# Reviewing a minibinder against a Kordiimonadales diguanylate cyclase

Target, a diguanylate cyclase from Kordiimonadales, possibly a single domain: MSVGRDTAVRDSLTGLRNMLSFEDLAEVMFANLQRRARQAVFARVEIANLKAVRATEGDEAADTLVRAVASILALHSRASDVLARVSDGAFALLMTDMDPSFVNTYFAHLMTRLEAAEVSTPNGVVRAVLNAGVSVSREGSVEDRLAHAHELAADARHMGPGKHQIELVVTE

Starting design, a 66-residue minibinder: MKEEARKLFHKAIERKLGKFEADDALVFINLNGENQVEDALHYAKKVLSKEEYEEFKEKFLKLEKE

Predicted starting complex, target first:
């Protein structure tokens, strides 16, 4: 019984859920909220500079930075939250028990904490540069919500190079 | 979350991770915090060793019931 250590369910680098496990849980949880006419918070958090770090400082440094970000995200997750690593430098969050009026404050705080994610290299300290897309809605499918969060994270990235940015959209 | 339990939680995290992280933990618990007791237990479980957590949990819950 090592579900957390099964590569079908868990990401081996971080120990977080993988995309498939995230989607399976999210389908059940989101459907339940939709039946109650309640919104869910879907978010994508990206390490905007991870490719550059991997190219200039190597895989071990990049992986250390990913683990640092994952650890901070996990520490700031509630028991009811679902957190996954969905690609090399991207994470997905589902929050089903958060009052939408607090979402902006929560993510502002989280992004400030994520500034502490760093790795020491022979060339100095390298810090993560984070972008986030946050989609608050009761509409559509899990796939729709993840795609919207992804689009918002991409929009956040374009607002200013080298800055932590959040795009957050609340729909009915 | 009652004040005495809050102080116990803060002290437990501070001893393990330091003052900055303990202060940050209280900020996190307070955000959208209708389930502060459960959030504090969840946070502590991730930070403390198994033995430290069980001791903390017993004391923490006792203070919350008083």
């Amino acid at each position: 019984m090592s579900v957390g250590r099964d590569t079908a369910v868990r990401d081996s680098l971080t120990g977080l859920r993988n995309m498939l496990s995230f989607e399976d849980l999210a389908e059940v949880m989101f459907a339940n909220l939709q039946r109650r006419a309640r919104q869910a918070v879907f978010a994508r958090v990206e390490i905007a500079n991870l490719k550059a770090v991997r190219a200039t400082e190597g895989d071990e440094a990049a992986d250390t930075l990913v683990r640092a970000v994952a650890s901070i995200l996990a520490l700031h997750s509630r028991a009811s939250d679902v957190l996954a690593r969905v690609s090399d430098g991207a994470f997905a969050l589902l929050m089903t028990d958060m009052d939408p009026s607090f979402v902006n404050t929560y993510f502002a705080h989280l992004m400030t904490r994520l500034e502490a994610a760093e790795v020491s290299t022979p060339n100095g300290v390298v810090r993560a540069v984070l972008n986030a897309g946050v989609s608050v809605s009761r509409e559509g499918s899990v796939e729709d919500r993840l795609a919207h969060a992804h689009e918002l994270a991409a929009d956040a990235r374009h607002m200013g190079p080298g800055k932590h940015q959040i795009e957050l959209v609340v729909t009915e | 979350m009652k004040e005495e339990a809050r102080k116990l939680f803060h002290k437990a995290i501070e001893r393990k991770l330091g003052k900055f992280e303990a202060d940050d933990a209280l900020v996190f618990i307070n955000l959208n915090g209708e389930n502060q007791v459960e959030d504090a237990l969840h946070y502590a479980k991730k930070v403390l060793s198994k033995e430290e957590y069980e001791e903390f949990k017993e004391k923490f819950l006792k203070l919350e019931k008083e």

The site on the target combines a helical surface (Ala74 to His76, and Phe102 to Arg113) with loops carrying Ser77 to Ser80, Asp97 and Met98. The binder's second helix lies against His76 and the stretch from Thr105 to Arg113, while its third covers Ala74 to Ala79.

All structures and binding effects here are computed, not measured. Each variant is compared with the working design, the best one up to that point.

## 1. Position 24

Glutamate in place of Asp24 is predicted to weaken binding. In the binder's second helix, the aspartate hydrogen-bonds to the target's His76 and His109 and forms a salt bridge with Arg113. The longer acid may fit poorly in this context, but its complex is too uncertain to say. Asp24 stays.

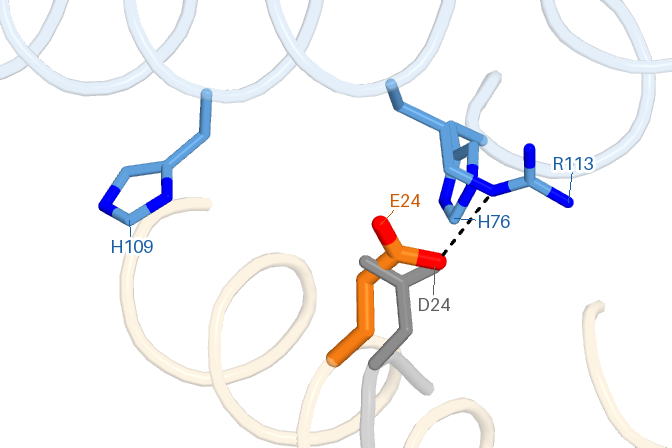
Glutamate (orange, new) in place of Asp24 (gray, old), with the target's His76, His109 and Arg113 (blue). These views use one predicted model apiece and draw its polar contacts as dashes; the description keeps to bonds found in a majority of the models.

## 2. Position 43

Proline in place of Tyr43 is predicted to weaken binding severely, and Tyr43 is retained. The tyrosine rests against the target's Leu75 from the third helix. No reliable pose emerges for the variant, but proline removes the ring and lacks a backbone hydrogen-bond donor, so it probably disturbs both packing and helix.

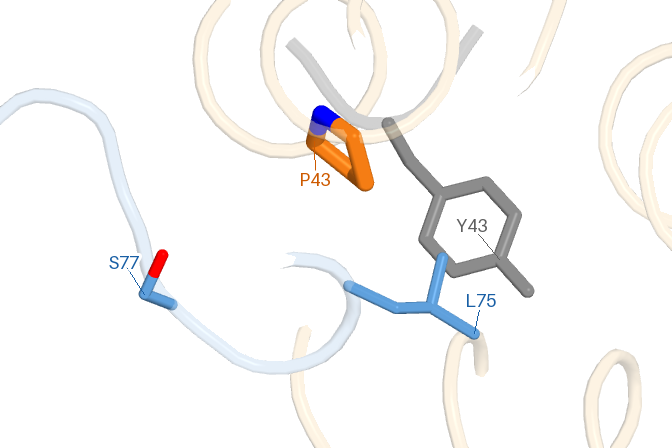
Proline in place of Tyr43, with the target's Leu75 and Ser77.

## 3. Position 32

With serine in place of Asn32, binding is predicted to strengthen. The asparagine, in the second helix, only grazes the target's Arg78, Asp97 and Met98. Serine still brushes Arg78 and Asp97, while the binder's Lys46 loses its packing against Ala74. These contacts do not explain the gain, though a small neutral residue may fit more easily. Ser32 enters the working design.

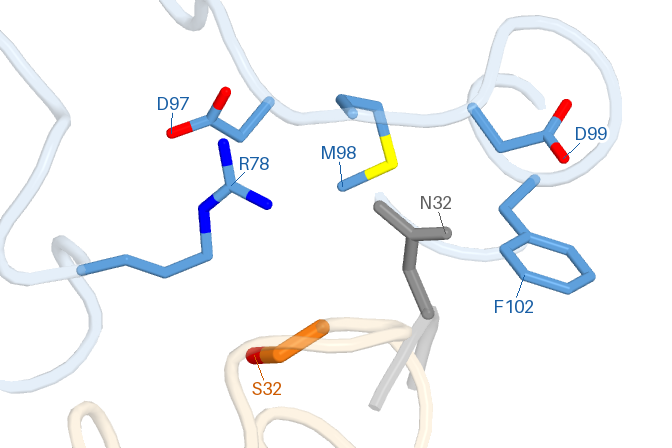
Serine in place of Asn32, with the target's Arg78, Asp97, Met98, Asp99 and Phe102.

## 4. Position 35

Tyrosine in place of Asn35 leaves predicted binding about the same. This loop position goes from marginal contact with the target's Asp97 to packing against it, and the binder's Asp39 gains a salt bridge with Arg78. The added contacts bring no clear benefit, so Asn35 remains.

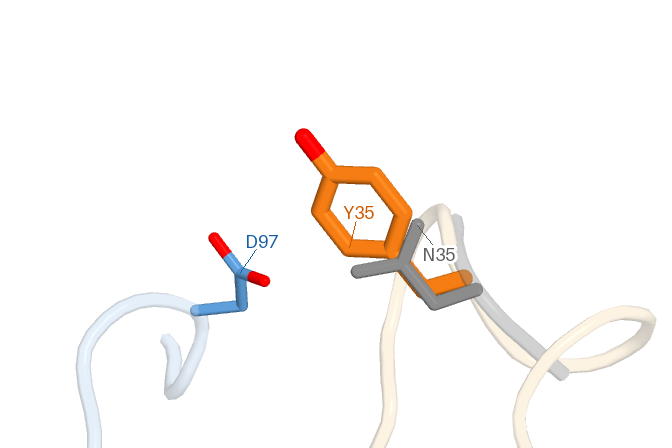
Tyrosine in place of Asn35, with the target's Asp97.

## 5. Position 28

Putting tyrosine in place of Phe28 is predicted to weaken binding. From the second helix, phenylalanine nestles among the target's His76, Tyr106, His109, Leu110 and Arg113. Tyrosine adds a hydrogen bond to the Leu110 backbone but loses the Arg113 contact. Accommodating the hydroxyl may cost more than that bond returns, and Phe28 is kept.

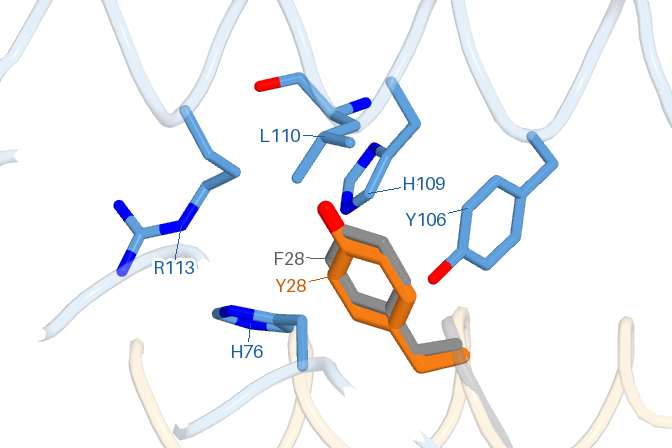
Tyrosine in place of Phe28, with the target's His76, Tyr106, His109, Leu110 and Arg113.

## 6. Position 21

Arginine in place of Glu21 is predicted to weaken binding sharply. The glutamate, in the second helix, makes a salt bridge with the target's Arg113. Reversing the charge likely turns attraction into repulsion, although the variant cannot be placed with confidence. Glu21 stays.

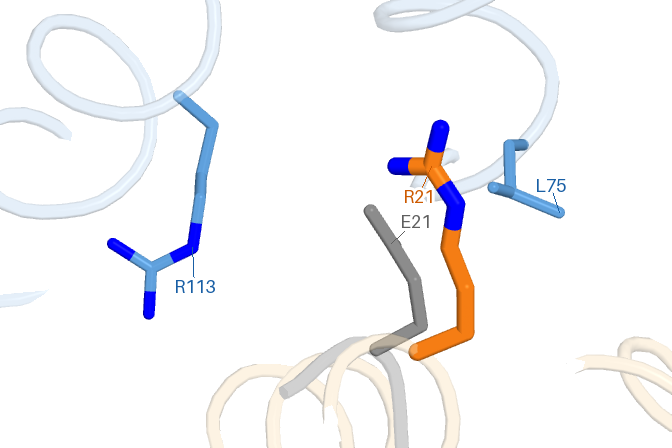
Arginine in place of Glu21, with the target's Leu75 and Arg113.

## 7. Position 21

Leucine in place of Glu21 is predicted to weaken binding, so the glutamate is again retained. Leucine gives up the salt bridge to the target's Arg113 and finds no consistent contact. The penalty is milder than with arginine, suggesting that this position prefers negative charge and tolerates positive charge least.

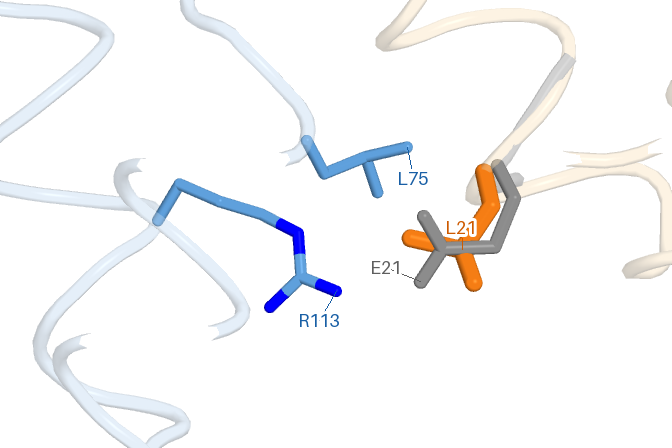
Leucine in place of Glu21, with the target's Leu75 and Arg113.

## 8. Position 24

With alanine in place of Asp24, predicted binding weakens. The hydrogen bonds to the target's His76 and His109 and the salt bridge to Arg113 give way to a faint touch on His76. A methyl group seems too short and nonpolar to serve this polar patch. The working design keeps Asp24.

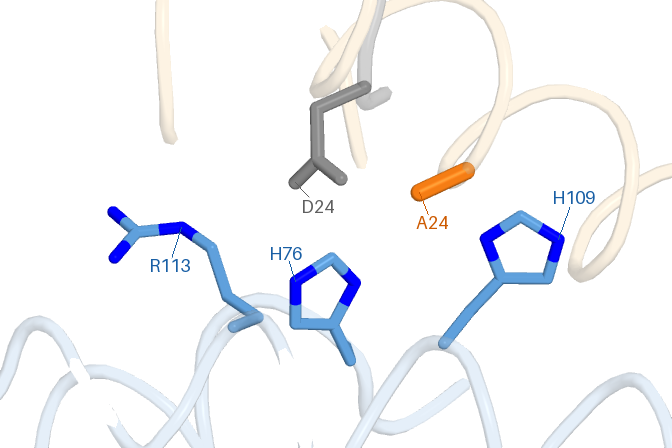
Alanine in place of Asp24, with the target's His76, His109 and Arg113.

## 9. Position 38

Arginine in place of Glu38 is predicted to strengthen binding greatly. The glutamate, in the third helix, simply lies against the target's Ala79. Arginine keeps that contact and adds a hydrogen bond to Ser80 and a salt bridge with Asp97. Its long reach and positive, hydrogen-bonding tip plausibly suit these loops far better than an acid does. Arg38 is carried forward.

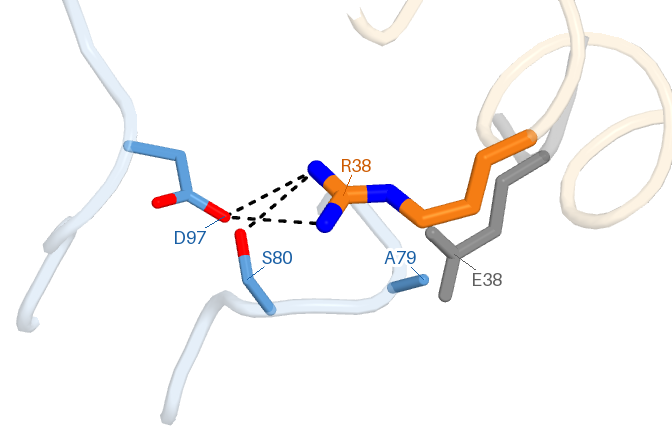
Arginine in place of Glu38, with the target's Ala79, Ser80 and Asp97.

## 10. Positions 35 and 38

Aspartate in place of Asn35, together with lysine in place of Arg38, is predicted to weaken binding substantially. Asp35 loses the asparagine's slight contact with the target's Asp97. Lys38 still meets Ala79 but bonds to neither Ser80 nor Asp97. Repulsion between the acids and lysine's shorter reach could each contribute, and this variant cannot separate them. Neither substitution is adopted.

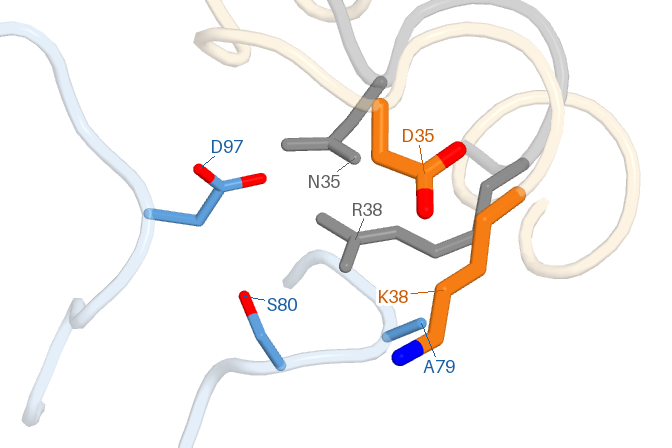
Aspartate in place of Asn35 and lysine in place of Arg38, with the target's Ala79, Ser80 and Asp97.

## 11. Position 31

Methionine in place of Leu31 makes no appreciable difference to predicted binding. Both side chains reach from the second helix to pack against the target's Phe102, Thr105 and Tyr106. This largely hydrophobic patch apparently accepts either shape, and Leu31 stays.

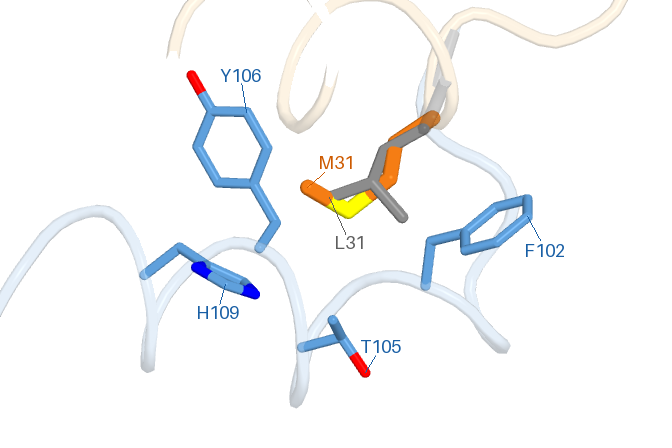
Methionine in place of Leu31, with the target's Phe102, Thr105, Tyr106 and His109.

## 12. Position 46

Tyrosine in place of Lys46 is predicted to weaken binding markedly. From the third helix, lysine hydrogen-bonds to the target's backbone at Ala74, Leu75 and Ser77, where a helix ends. Tyrosine packs against Ala74 and Leu75 but makes none of those bonds. The exposed carbonyls probably favor a positively charged donor over a ring, and Lys46 is kept.

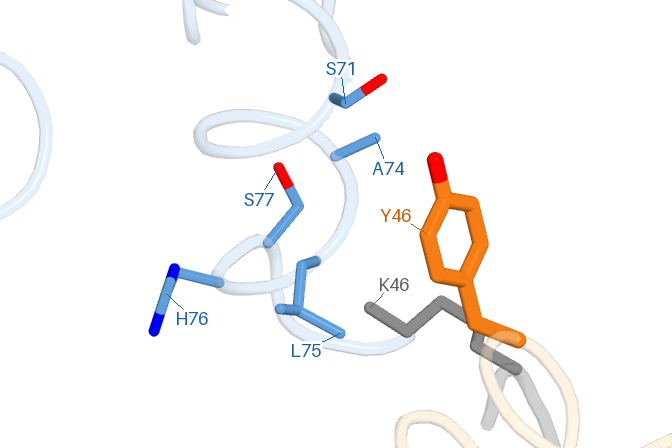
Tyrosine in place of Lys46, with the target's Ser71, Ala74, Leu75, His76 and Ser77.

## 13. Position 38

With aspartate in place of Arg38, binding is predicted to weaken heavily, and Arg38 stays. The short acid loses hold of the target's Ala79, Ser80 and Asp97, and may be repelled by Asp97. Elsewhere, the binder's Leu31 leaves Phe102 and its Asp39 loses a hydrogen bond to the Ala79 backbone. New packing and a backbone hydrogen bond between the binder's Ser32 and the target's Arg78 evidently do not compensate.

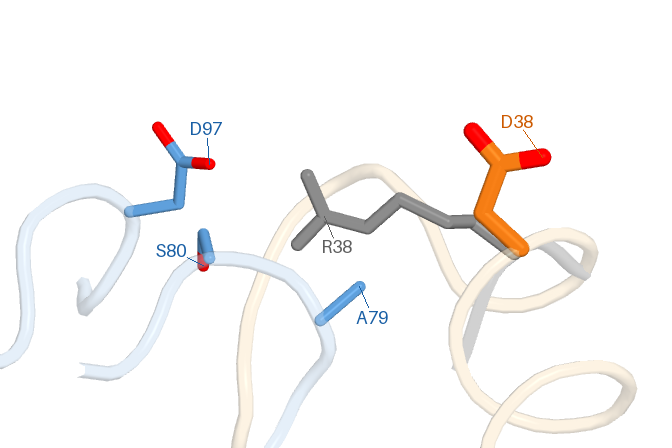
Aspartate in place of Arg38, with the target's Ala79, Ser80 and Asp97.

## 14. Position 32

Aspartate in place of Ser32 is predicted to weaken binding steeply. Serine only skims the target's Arg78, and aspartate has no stable contact, but the binder's Arg38 also loses its hydrogen bond to Ser80. An acid near the target's Asp97 may unsettle the surrounding polar network. Ser32 is retained.

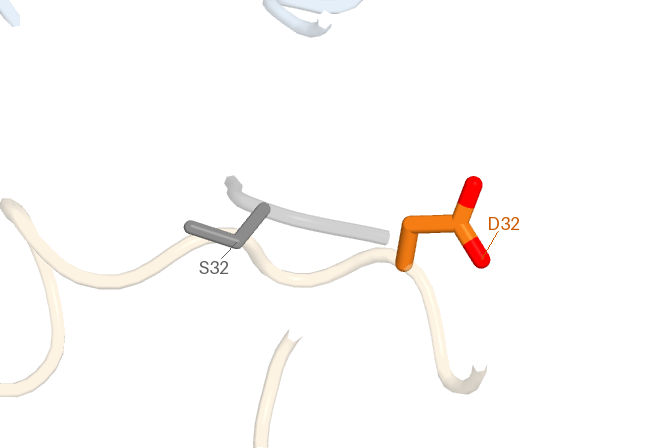
Aspartate in place of Ser32, with the old binder laid onto the new pose and no target residue close enough to draw.

## 15. Position 32

Glutamate in place of Ser32 is predicted to weaken binding by a wide margin. Serine's light contact with the target's Arg78 cannot account for so large a loss, and the variant's pose is unreliable. Taken with aspartate, the result suggests that negative charge is unwelcome here despite the nearby arginine. Ser32 stays.

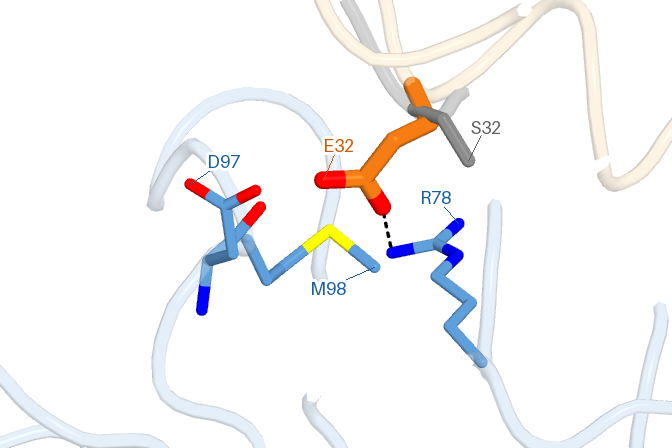
Glutamate in place of Ser32, with the target's Arg78, Asp97 and Met98.

## 16. Positions 24 and 35

Glutamate in place of Asp24, together with tyrosine in place of Asn35, is predicted to strengthen binding, and both join the working design. Glu24 packs against the target's Arg113, giving up aspartate's salt bridge there and its hydrogen bond to His76. Tyr35 packs against Asp97, which asparagine scarcely reaches.

The contacts do not readily explain the gain, and neither substitution can take the credit. Singly, in designs lacking Arg38, Glu24 is unfavorable and Tyr35 neutral, so their value may depend on each other or on the changed background.

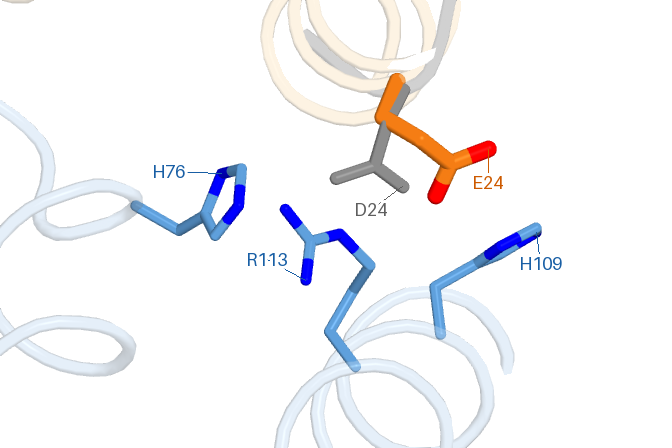
Glutamate in place of Asp24, with the target's His76, His109 and Arg113.

## The resulting design

The best design overall: MKEEARKLFHKAIERKLGKFEADEALVFINLSGEYQVRDALHYAKKVLSKEEYEEFKEKFLKLEKE

It differs from the start by Glu24, Ser32, Tyr35 and Arg38. Its interface is modelled confidently, and it is predicted to bind far more strongly than the starting design.

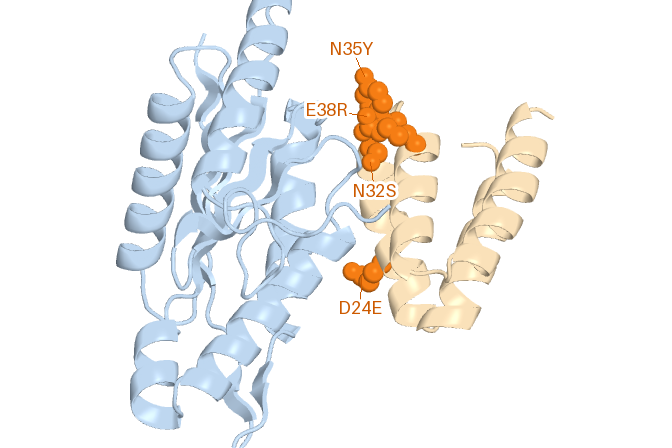
The whole final complex, with the target pale blue, the binder pale orange and side chains that differ from the start as orange spheres.

## What this target wants

The predictions favor a hydrophobic center flanked by well-placed charges. On the binder, the center is phenylalanine at 28, without an added hydroxyl, and leucine or methionine at 31. Phe20, Val27, Asp39, His42 and Tyr43 supply further contacts, although only Tyr43 is tested among them.

Toward the target's Arg113, the predictions favor glutamate at binder position 21 and an acid at 24, with the better length depending on context. Toward the target's loops, they favor arginine at 38 to reach Ser80 and Asp97, lysine at 46 to bond with the backbone, and a small neutral serine at 32. Tyrosine at 35 shows a benefit only alongside Glu24.

They disfavor acids at 32 or 38, arginine or leucine at 21, alanine at 24, proline at 43, tyrosine at 46, and the pairing of Asp35 with Lys38.